The target was a winged helix-turn-helix transcriptional regulator from Actinomycetota: MDSFLNLPSPDYDADDILVVSDSEQLRALADDARRRIVAILRERAATTTELAEAVGLAKGTVAHHLKVLEGAGLVKVVRTRRVRALTESFYGRVARLFVIKSTDDYSNMRIRLSPADAAAFQRRLDRLARDVQAAAVLKGEEYEFMATLYPTGDFT

The starting design was a 65-residue minibinder: MKELEVFVKDEDGKLLGIADFIVNDKNKVIYSKAKIKKKYKDIIKNSEDLYKLADFFYPKREIER

Co-folded model of the target and the binder:
């Protein structure tokens, strides 16, 4: 039983959780390089140079990615260091954990249907659910099956 | 105050576990509990290891209080 756990603790302050649902934030995280950058920042603050080296990209490319992430409110400058006449920025994540609340998942889509099409799809879902139930066994790996189609106006 | 249940997946989308969080109004986690998928029990010893291996978390259930 875990009653209170230490979340990942990088060498900078951040919120514990950010639920990411804004389209700008989701687009910012849809890029492989930006995902790798935020994964590195989960563990430590890093400069543009350090991130470029870690992900194997040019510094200018990483600087662009950082601007996109910062503009979406996903990363921030967490500290600075003076190196001769220049100021070097260390980036970090705004939150220790990102919870991705995407509406692009087929199980969470929001669409408009004619009543006839909605009824037809509901019947297909009912058949699928019955087929899944009929395949149930007494011993085996447990699965959670969740599928539903409903008018959004039926709930308040 | 919010209860949040999430799927914890690795970079490839493989389900590693399920975590429950209680989050206060300042977005701080005040309670966490995780169930680790059995096939990873020798690699992921605790919830901290689980969170370190996952890049992102995906909502399963959310309850506002």
């Amino acid at each position: 039983m875990d009653s209170f756990l230490n979340l990942p603790s990088p060498d900078y302050d951040a919120d514990d959780i950010l639920v990411v649902s804004d389209s700008e934030q989701l687009r910012a995280l849809a890029d492989d390089a930006r995902r790798r950058i935020v994964a590195i920042l989960r563990e430590r603050a890093a400069t543009t140079t350090e991130l470029a080296e870690a992900v194997g990209l040019a510094k200018g490319t990483v600087a662009h990615h950082l601007k996109v992430l910062e503009g979406a409110g996903l990363v921030k400058v967490v500290r600075t260091r003076r190196v001769r006449a220049l100021t070097e920025s260390f980036y970090g994540r705004v939150a220790r954990l990102f919870v991705i609340k995407s509406t692009d998942d087929y199980s969470n889509m929001r669409i408009r249907l004619s009543p006839a099409d909605a009824a037809a799809f509901q019947r297909r879902l009912d058949r699928l659910a019955r087929d899944v139930q009929a395949a149930a066994v007494l011993k085996g790996e447990e699965y959670e099956f969740m599928a539903t189609l409903y008018p959004t106006g039926d709930f308040t | 105050m919010k209860e949040l249940e999430v799927f914890v997946k690795d970079e490839d989308g493989k389900l590693l576990g399920i975590a429950d969080f209680i989050v206060n109004d300042k977005n701080k986690v005040i309670y966490s509990k995780a169930k680790i998928k059995k096939k990873y029990k020798d690699i992921i010893k605790n919830s901290e290891d689980l969170y370190k291996l996952a890049d992102f978390f995906y909502p399963k259930r959310e309850i506002e209080r």

The binder's fourth strand paired with the target strand spanning Leu97 to Ile100, while other binder residues met the target's N-terminal segment, Asp16, Ile17, Arg35 and Arg42. All structures and binding outcomes here came from computation, not experiment. Substituted residues are always the binder's, and the partners they touch are the target's.

The first step made Ser32→Ala in the third strand, where serine rested against Leu5. Swapping in alanine was predicted to leave a far weaker binder. No reliable pose emerged, so contacts could not explain the loss.

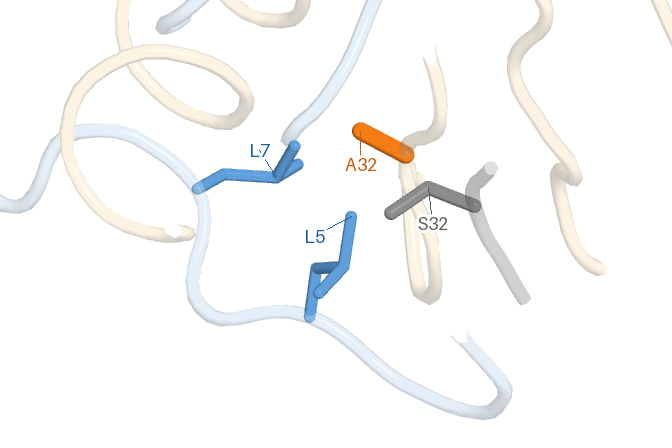
Ser32→Ala, with the old side chain in gray, the new in orange, and target Leu5 and Leu7 in blue. In every panel, a dashed line is a polar contact in that particular model; the text counts only contacts that most of the models share.

The next step combined Lys28→Arg, Tyr31→His and Glu62→Trp. Lys28 and Glu62 had formed salt bridges with Asp16 and Lys101, respectively, and Tyr31 had touched Ser3. The modelled hold became much looser. The binder could not be placed with confidence, and no single substitution could be blamed.

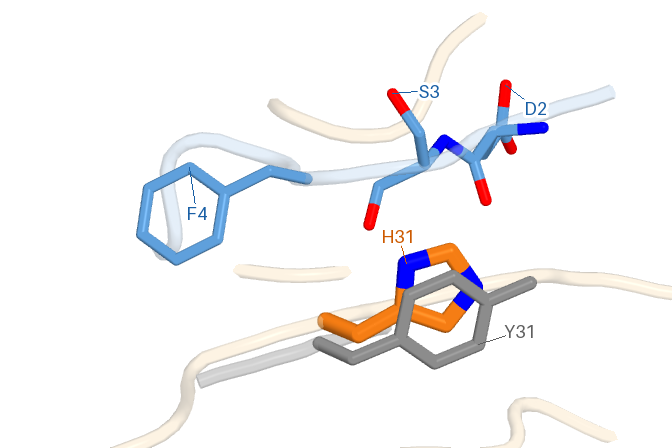
Tyr31→His beside target Asp2, Ser3 and Phe4.

Pro59→Leu replaced a fourth-strand proline lying against Val99, Ile100 and Lys101. The substitution greatly enhanced predicted affinity and was carried forward. Leucine still touched Val99 and Lys101 and added a backbone hydrogen bond with Ile100. Proline lacks an amide hydrogen, so replacing it probably allowed the strands to pair further.

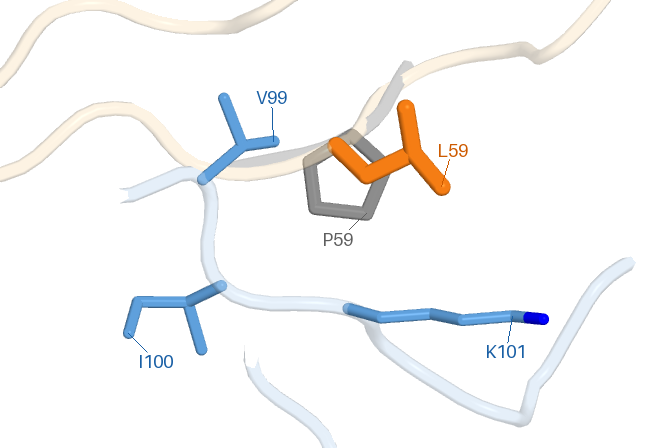
Pro59→Leu with target Val99, Ile100 and Lys101.

Ala34→Val, Lys37→Leu and Leu59→Pro came together. Ala34 had paired with Ser3 and touched Leu5, Lys37 had met Phe155, and Leu59 had paired with Ile100. The computed verdict was strongly unfavorable. Val34 now met Met1 and Phe4, and Leu37 kept Phe155. Proline forfeited the bond to Ile100, a likely contributor.

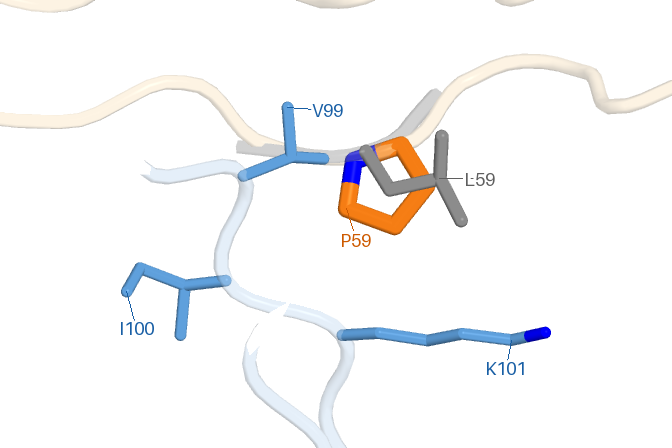
Leu59→Pro with target Val99, Ile100 and Lys101.

Asp55→Ser altered a fourth-strand residue that only grazed Arg35. Swapping in serine was expected to leave about as good a binder, and aspartate stayed. Serine found no lasting partner, suggesting that this side chain mattered little at that stage.

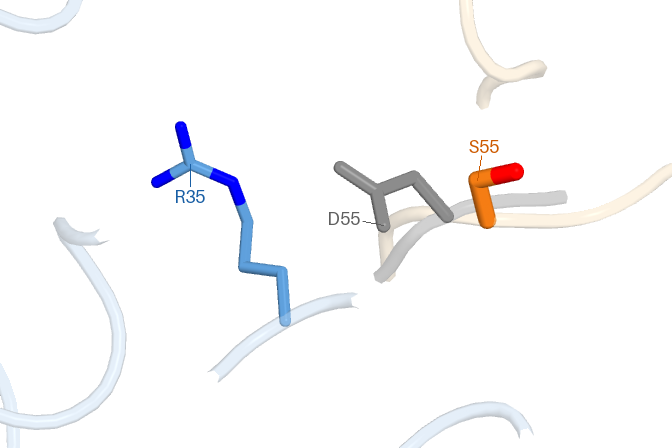
Asp55→Ser near target Arg35.

Ala34→Gln, Leu50→Phe and Tyr58→Phe followed. Ala34 had engaged Ser3 and Leu5, helical Leu50 had brushed Leu5, and Tyr58 had touched Ile100, Glu144 and Met146. The predicted hold was neither clearly tighter nor looser, and nothing was kept. Gln34 and Phe50 made little contact, while Phe58 retained tyrosine's partners, suggesting a dispensable hydroxyl.

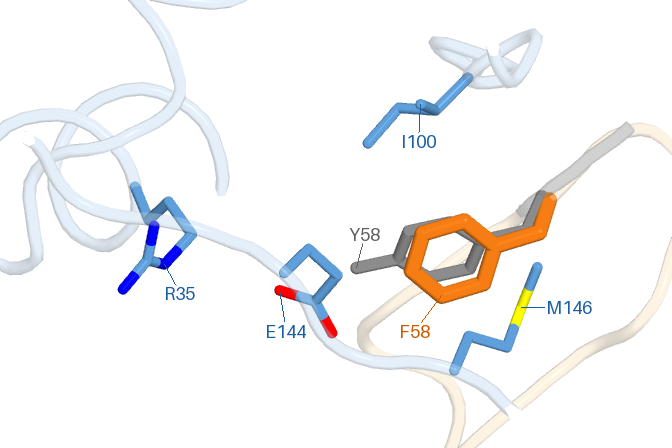
Tyr58→Phe among target Ile100, Glu144 and Met146.

Another step joined Phe7→Tyr, Phe57→Tyr and Leu59→Asn. First-strand Phe7 had touched Thr148 and Tyr150, while Phe57 and Leu59 lay along Leu97, Val99 and Lys101 and paired with Ile100. The substitutions sharply reduced predicted affinity. No dependable pose remained; polar groups may have suited the hydrophobic strand poorly.

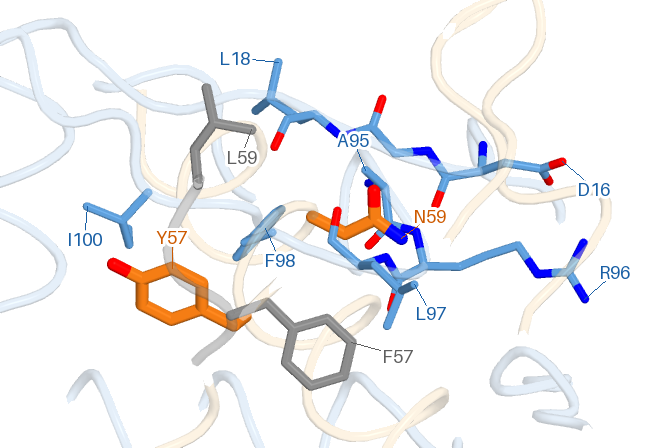
Phe57→Tyr and Leu59→Asn with target Ile17, Leu97, Phe98 and Ile100.

Asn46→Met changed a loop residue that scarcely reached Met1. The computed verdict was heavily unfavorable. The new methionine had no stable contact, and binder Tyr51 lost a backbone hydrogen bond to Arg42, which hardly explained so large an effect.

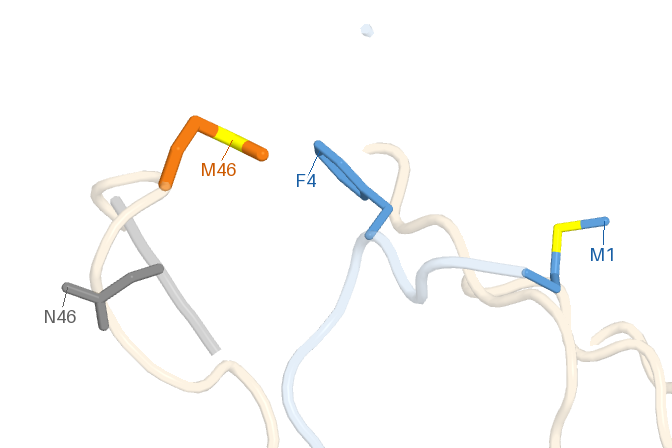
Asn46→Met near target Met1 and Phe4.

Phe7→Tyr returned with Lys33→Asn and Leu59→Val. Phe7 had met Thr148 and Tyr150, Lys33 had met Ser3, and Leu59 had engaged Val99 through Lys101. Swapping these in left a roughly equal predicted binder, which was not adopted. Tyr7 kept Tyr150 and Asn33 lost contact. Valine preserved leucine's packing and backbone bond, so either aliphatic residue seemed acceptable.

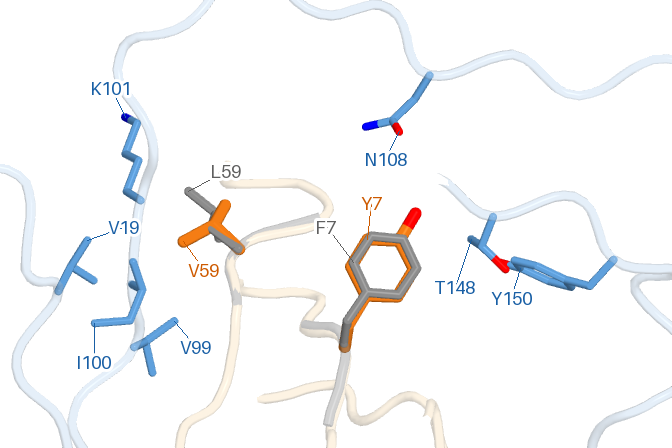
Leu59→Val and Phe7→Tyr with target Val99, Ile100, Lys101 and Tyr150.

Val29→Phe enlarged a loop residue nestled against Leu7, Asp16 and Ile17. The modelled hold was looser than that of the best design so far. The ring exchanged Leu7 for Leu97, and binder Arg61 approached the like-charged target Arg110. Extra bulk may have disturbed the fit.

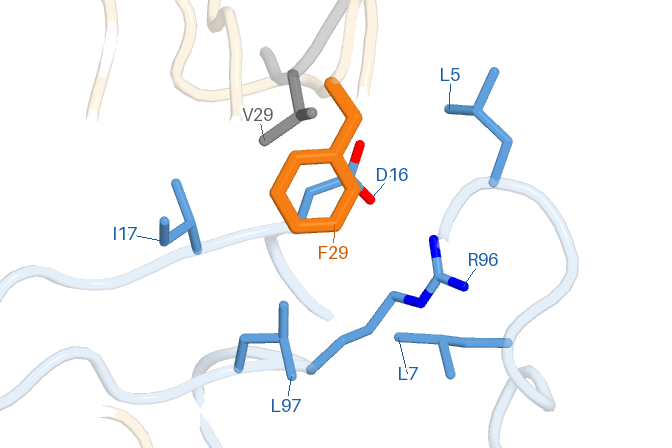
Val29→Phe among target Leu7, Asp16, Ile17 and Leu97.

Glu11→Phe, Ser32→Ala and Ala34→Val came next. Glu11, in a loop, had lacked a steady partner, while Ser32 and Ala34 paired with Leu5 and Ser3. The predicted verdict was favorable, and all three were carried forward. Both pairings survived, and Phe11 reached Arg35, whose long side chain can support an aromatic ring. Credit could not be divided, but Ala32 and Val34 had appeared in earlier losses, so context apparently mattered.

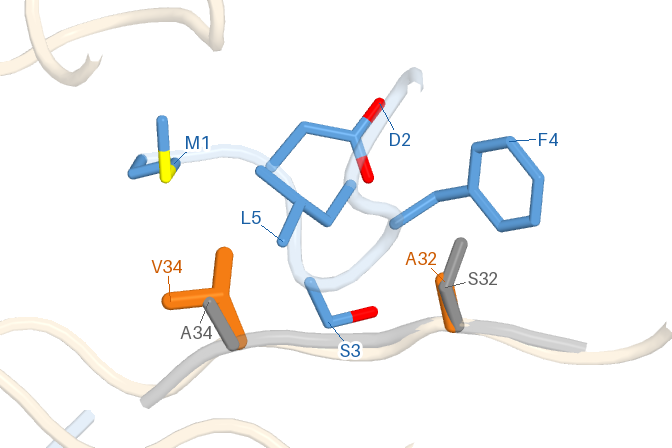
Ala34→Val and Ser32→Ala along target Met1 to Leu5.

Asn46→Asp accompanied Phe57→Arg and Tyr58→Leu. Asn46 had no lasting contact, Phe57 covered Leu5, Leu97 and Val99, and Tyr58 met Ile100, Glu144 and Met146. The substitutions greatly reduced computed affinity. Arg57 formed a salt bridge with Glu144 but sat near the positive target Arg35, and Leu58 took over pairing with Ile100. Abandoning the hydrophobic patch was probably costly.

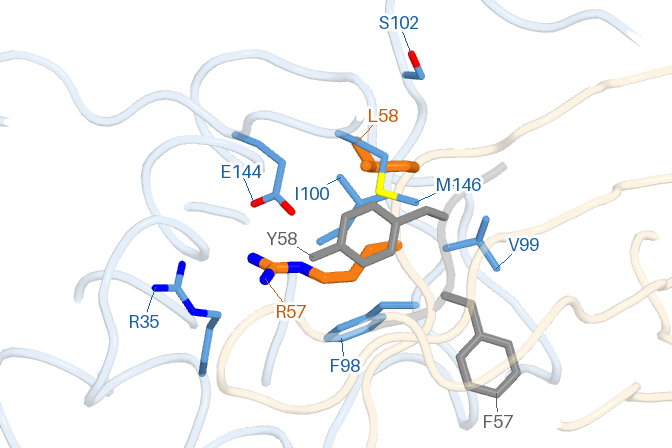
Phe57→Arg and Tyr58→Leu with target Arg35, Ile100 and Glu144.

Leu4→Met, Lys35→Gln and Phe57→Ile altered three strands. Leu4 had touched Ile17, Lys35 had met Phe155 and Thr156, and Phe57 had covered its hydrophobic patch. Swapping these in was predicted to leave a much weaker binder. Met4 moved to Val19, Gln35 kept Phe155, and Ile57 lost Leu5, Val99 and the pairing with Phe98. Isoleucine perhaps covered too little surface.

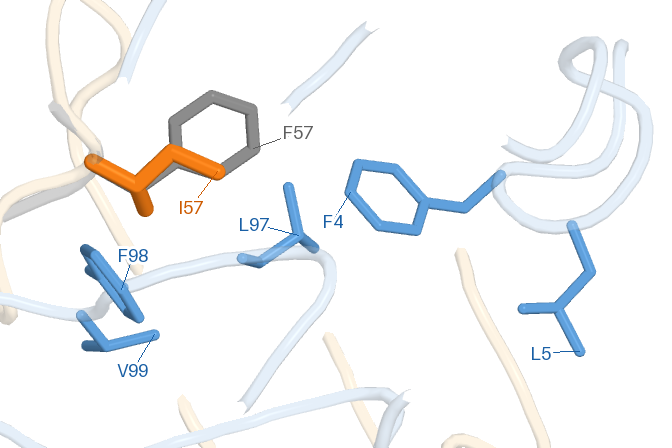
Phe57→Ile with target Leu5, Leu97, Phe98 and Val99.

Lys28→His, Val34→Tyr and Phe57→Val followed. Lys28 had grazed Asp16, Val34 had paired with Ser3, and Phe57 had spanned Leu5, Leu97 and Val99. The expected hold was looser. Tyr34 gave up Ser3 and reached Leu7, while Val57 lost Leu5 and its bond to Phe98. Poorer pairing along either strand could have been responsible.

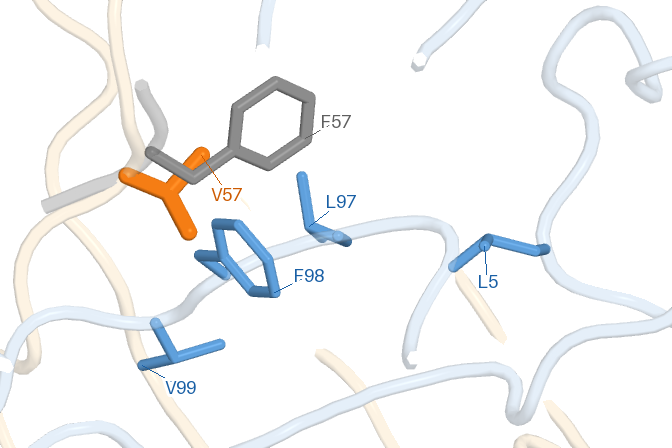
Phe57→Val with target Leu5, Leu97, Phe98 and Val99.

Ile18→Met changed a second-strand residue resting on Phe155. The substitution reduced predicted affinity. Methionine added Tyr150, but binder Ala32 and Val34 lost their backbone bonds to the target, which probably outweighed the gain.

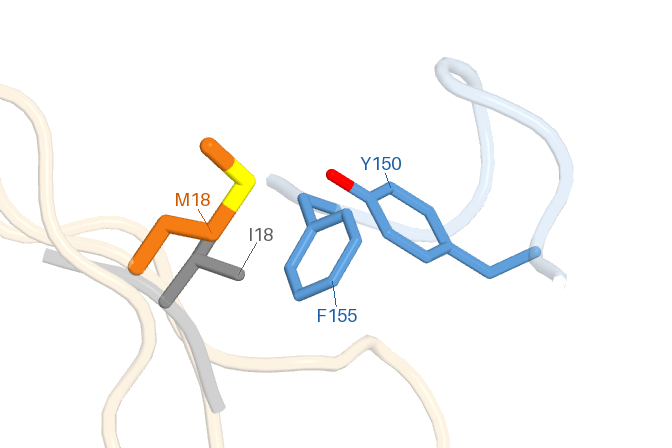
Ile18→Met beside target Tyr150 and Phe155.

Asn24→Asp and Asp42→Lys, at positions without steady contacts, joined Phe56→Leu, whose ring had touched Leu29, Arg35, Val38, Phe98 and Ile100. The computed verdict was favorable, making this the best design so far. Leucine kept Arg35, Phe98 and Ile100, while Asp24 and Lys42 stayed unengaged. Binder Phe11, Phe21 and Tyr31 gained Arg36, Leu7 and Phe4, respectively, suggesting a resettling that no single substitution could claim.

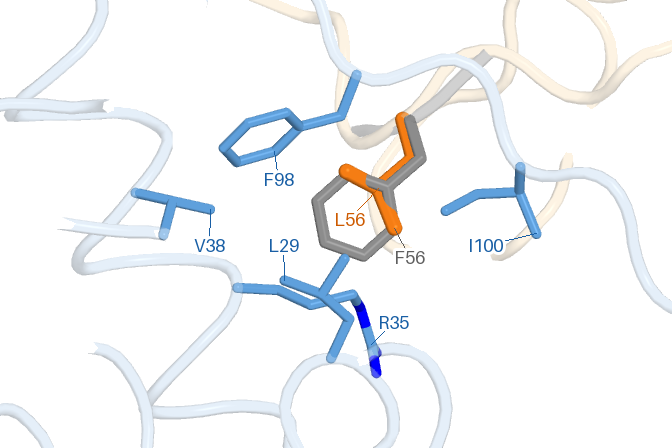
Phe56→Leu among target Leu29, Arg35, Val38, Phe98 and Ile100.

Phe11→Glu, Ala32→Glu and Phe57→Glu were tried together. Phe11 had lain on Arg35, Arg36 and Ala39, Ala32 on Leu5, and Phe57 on Leu97 and Val99. Swapping in the glutamates left a far weaker predicted binder. The pose shifted, Glu11 and Glu57 lost steady contact, and Glu32 bonded to the backbone of Asn6. Carboxylates presumably could not replace nonpolar packing.

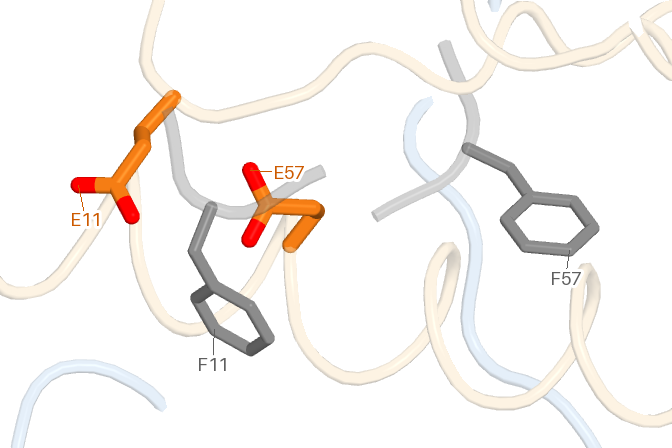
The binder substitutions Phe11→Glu and Phe57→Glu.

The best design overall carried Glu11→Phe, Asn24→Asp, Ser32→Ala, Ala34→Val, Asp42→Lys, Phe56→Leu and Pro59→Leu. It had a confidently modelled interface and was predicted to bind far better than the start: MKELEVFVKDFDGKLLGIADFIVDDKNKVIYAKVKIKKKYKKIIKNSEDLYKLADLFYLKREIER

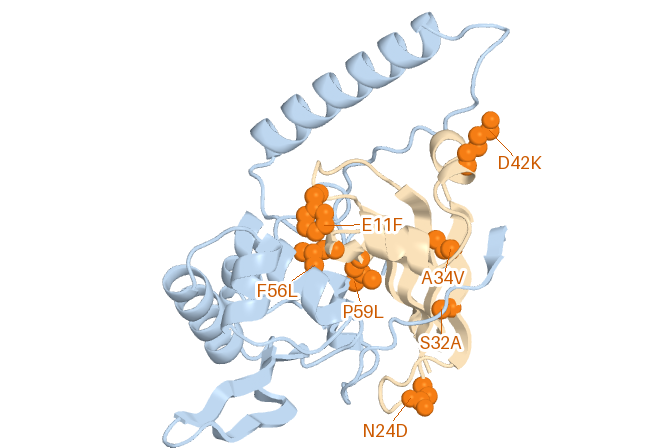
The final complex, with the target in pale blue, the binder in pale orange and the substituted side chains as orange spheres.

For this target, the predictions favored backbone pairing in two places: binder positions 57 and 59 with target Ile100, and positions 32 and 34 with target Leu5 and Ser3. Position 59 suited leucine or valine, and replacing its proline was the only gain traced to one substitution. The best designs kept phenylalanine at 57, over target Leu97 and Val99, and compact residues at 32 and 34.

Around those strands, the favored design placed leucine at 56 between target Arg35 and Phe98, phenylalanine at 11 against the target helix, and valine at 29 beside target Ile17. Binder Phe21 and Tyr51 also packed broadly, though neither was varied. The predictions argued against proline at 59, a bulky ring at 29, methionine at 18 or 46 and, judging from combined substitutions, charged or smaller residues at 57.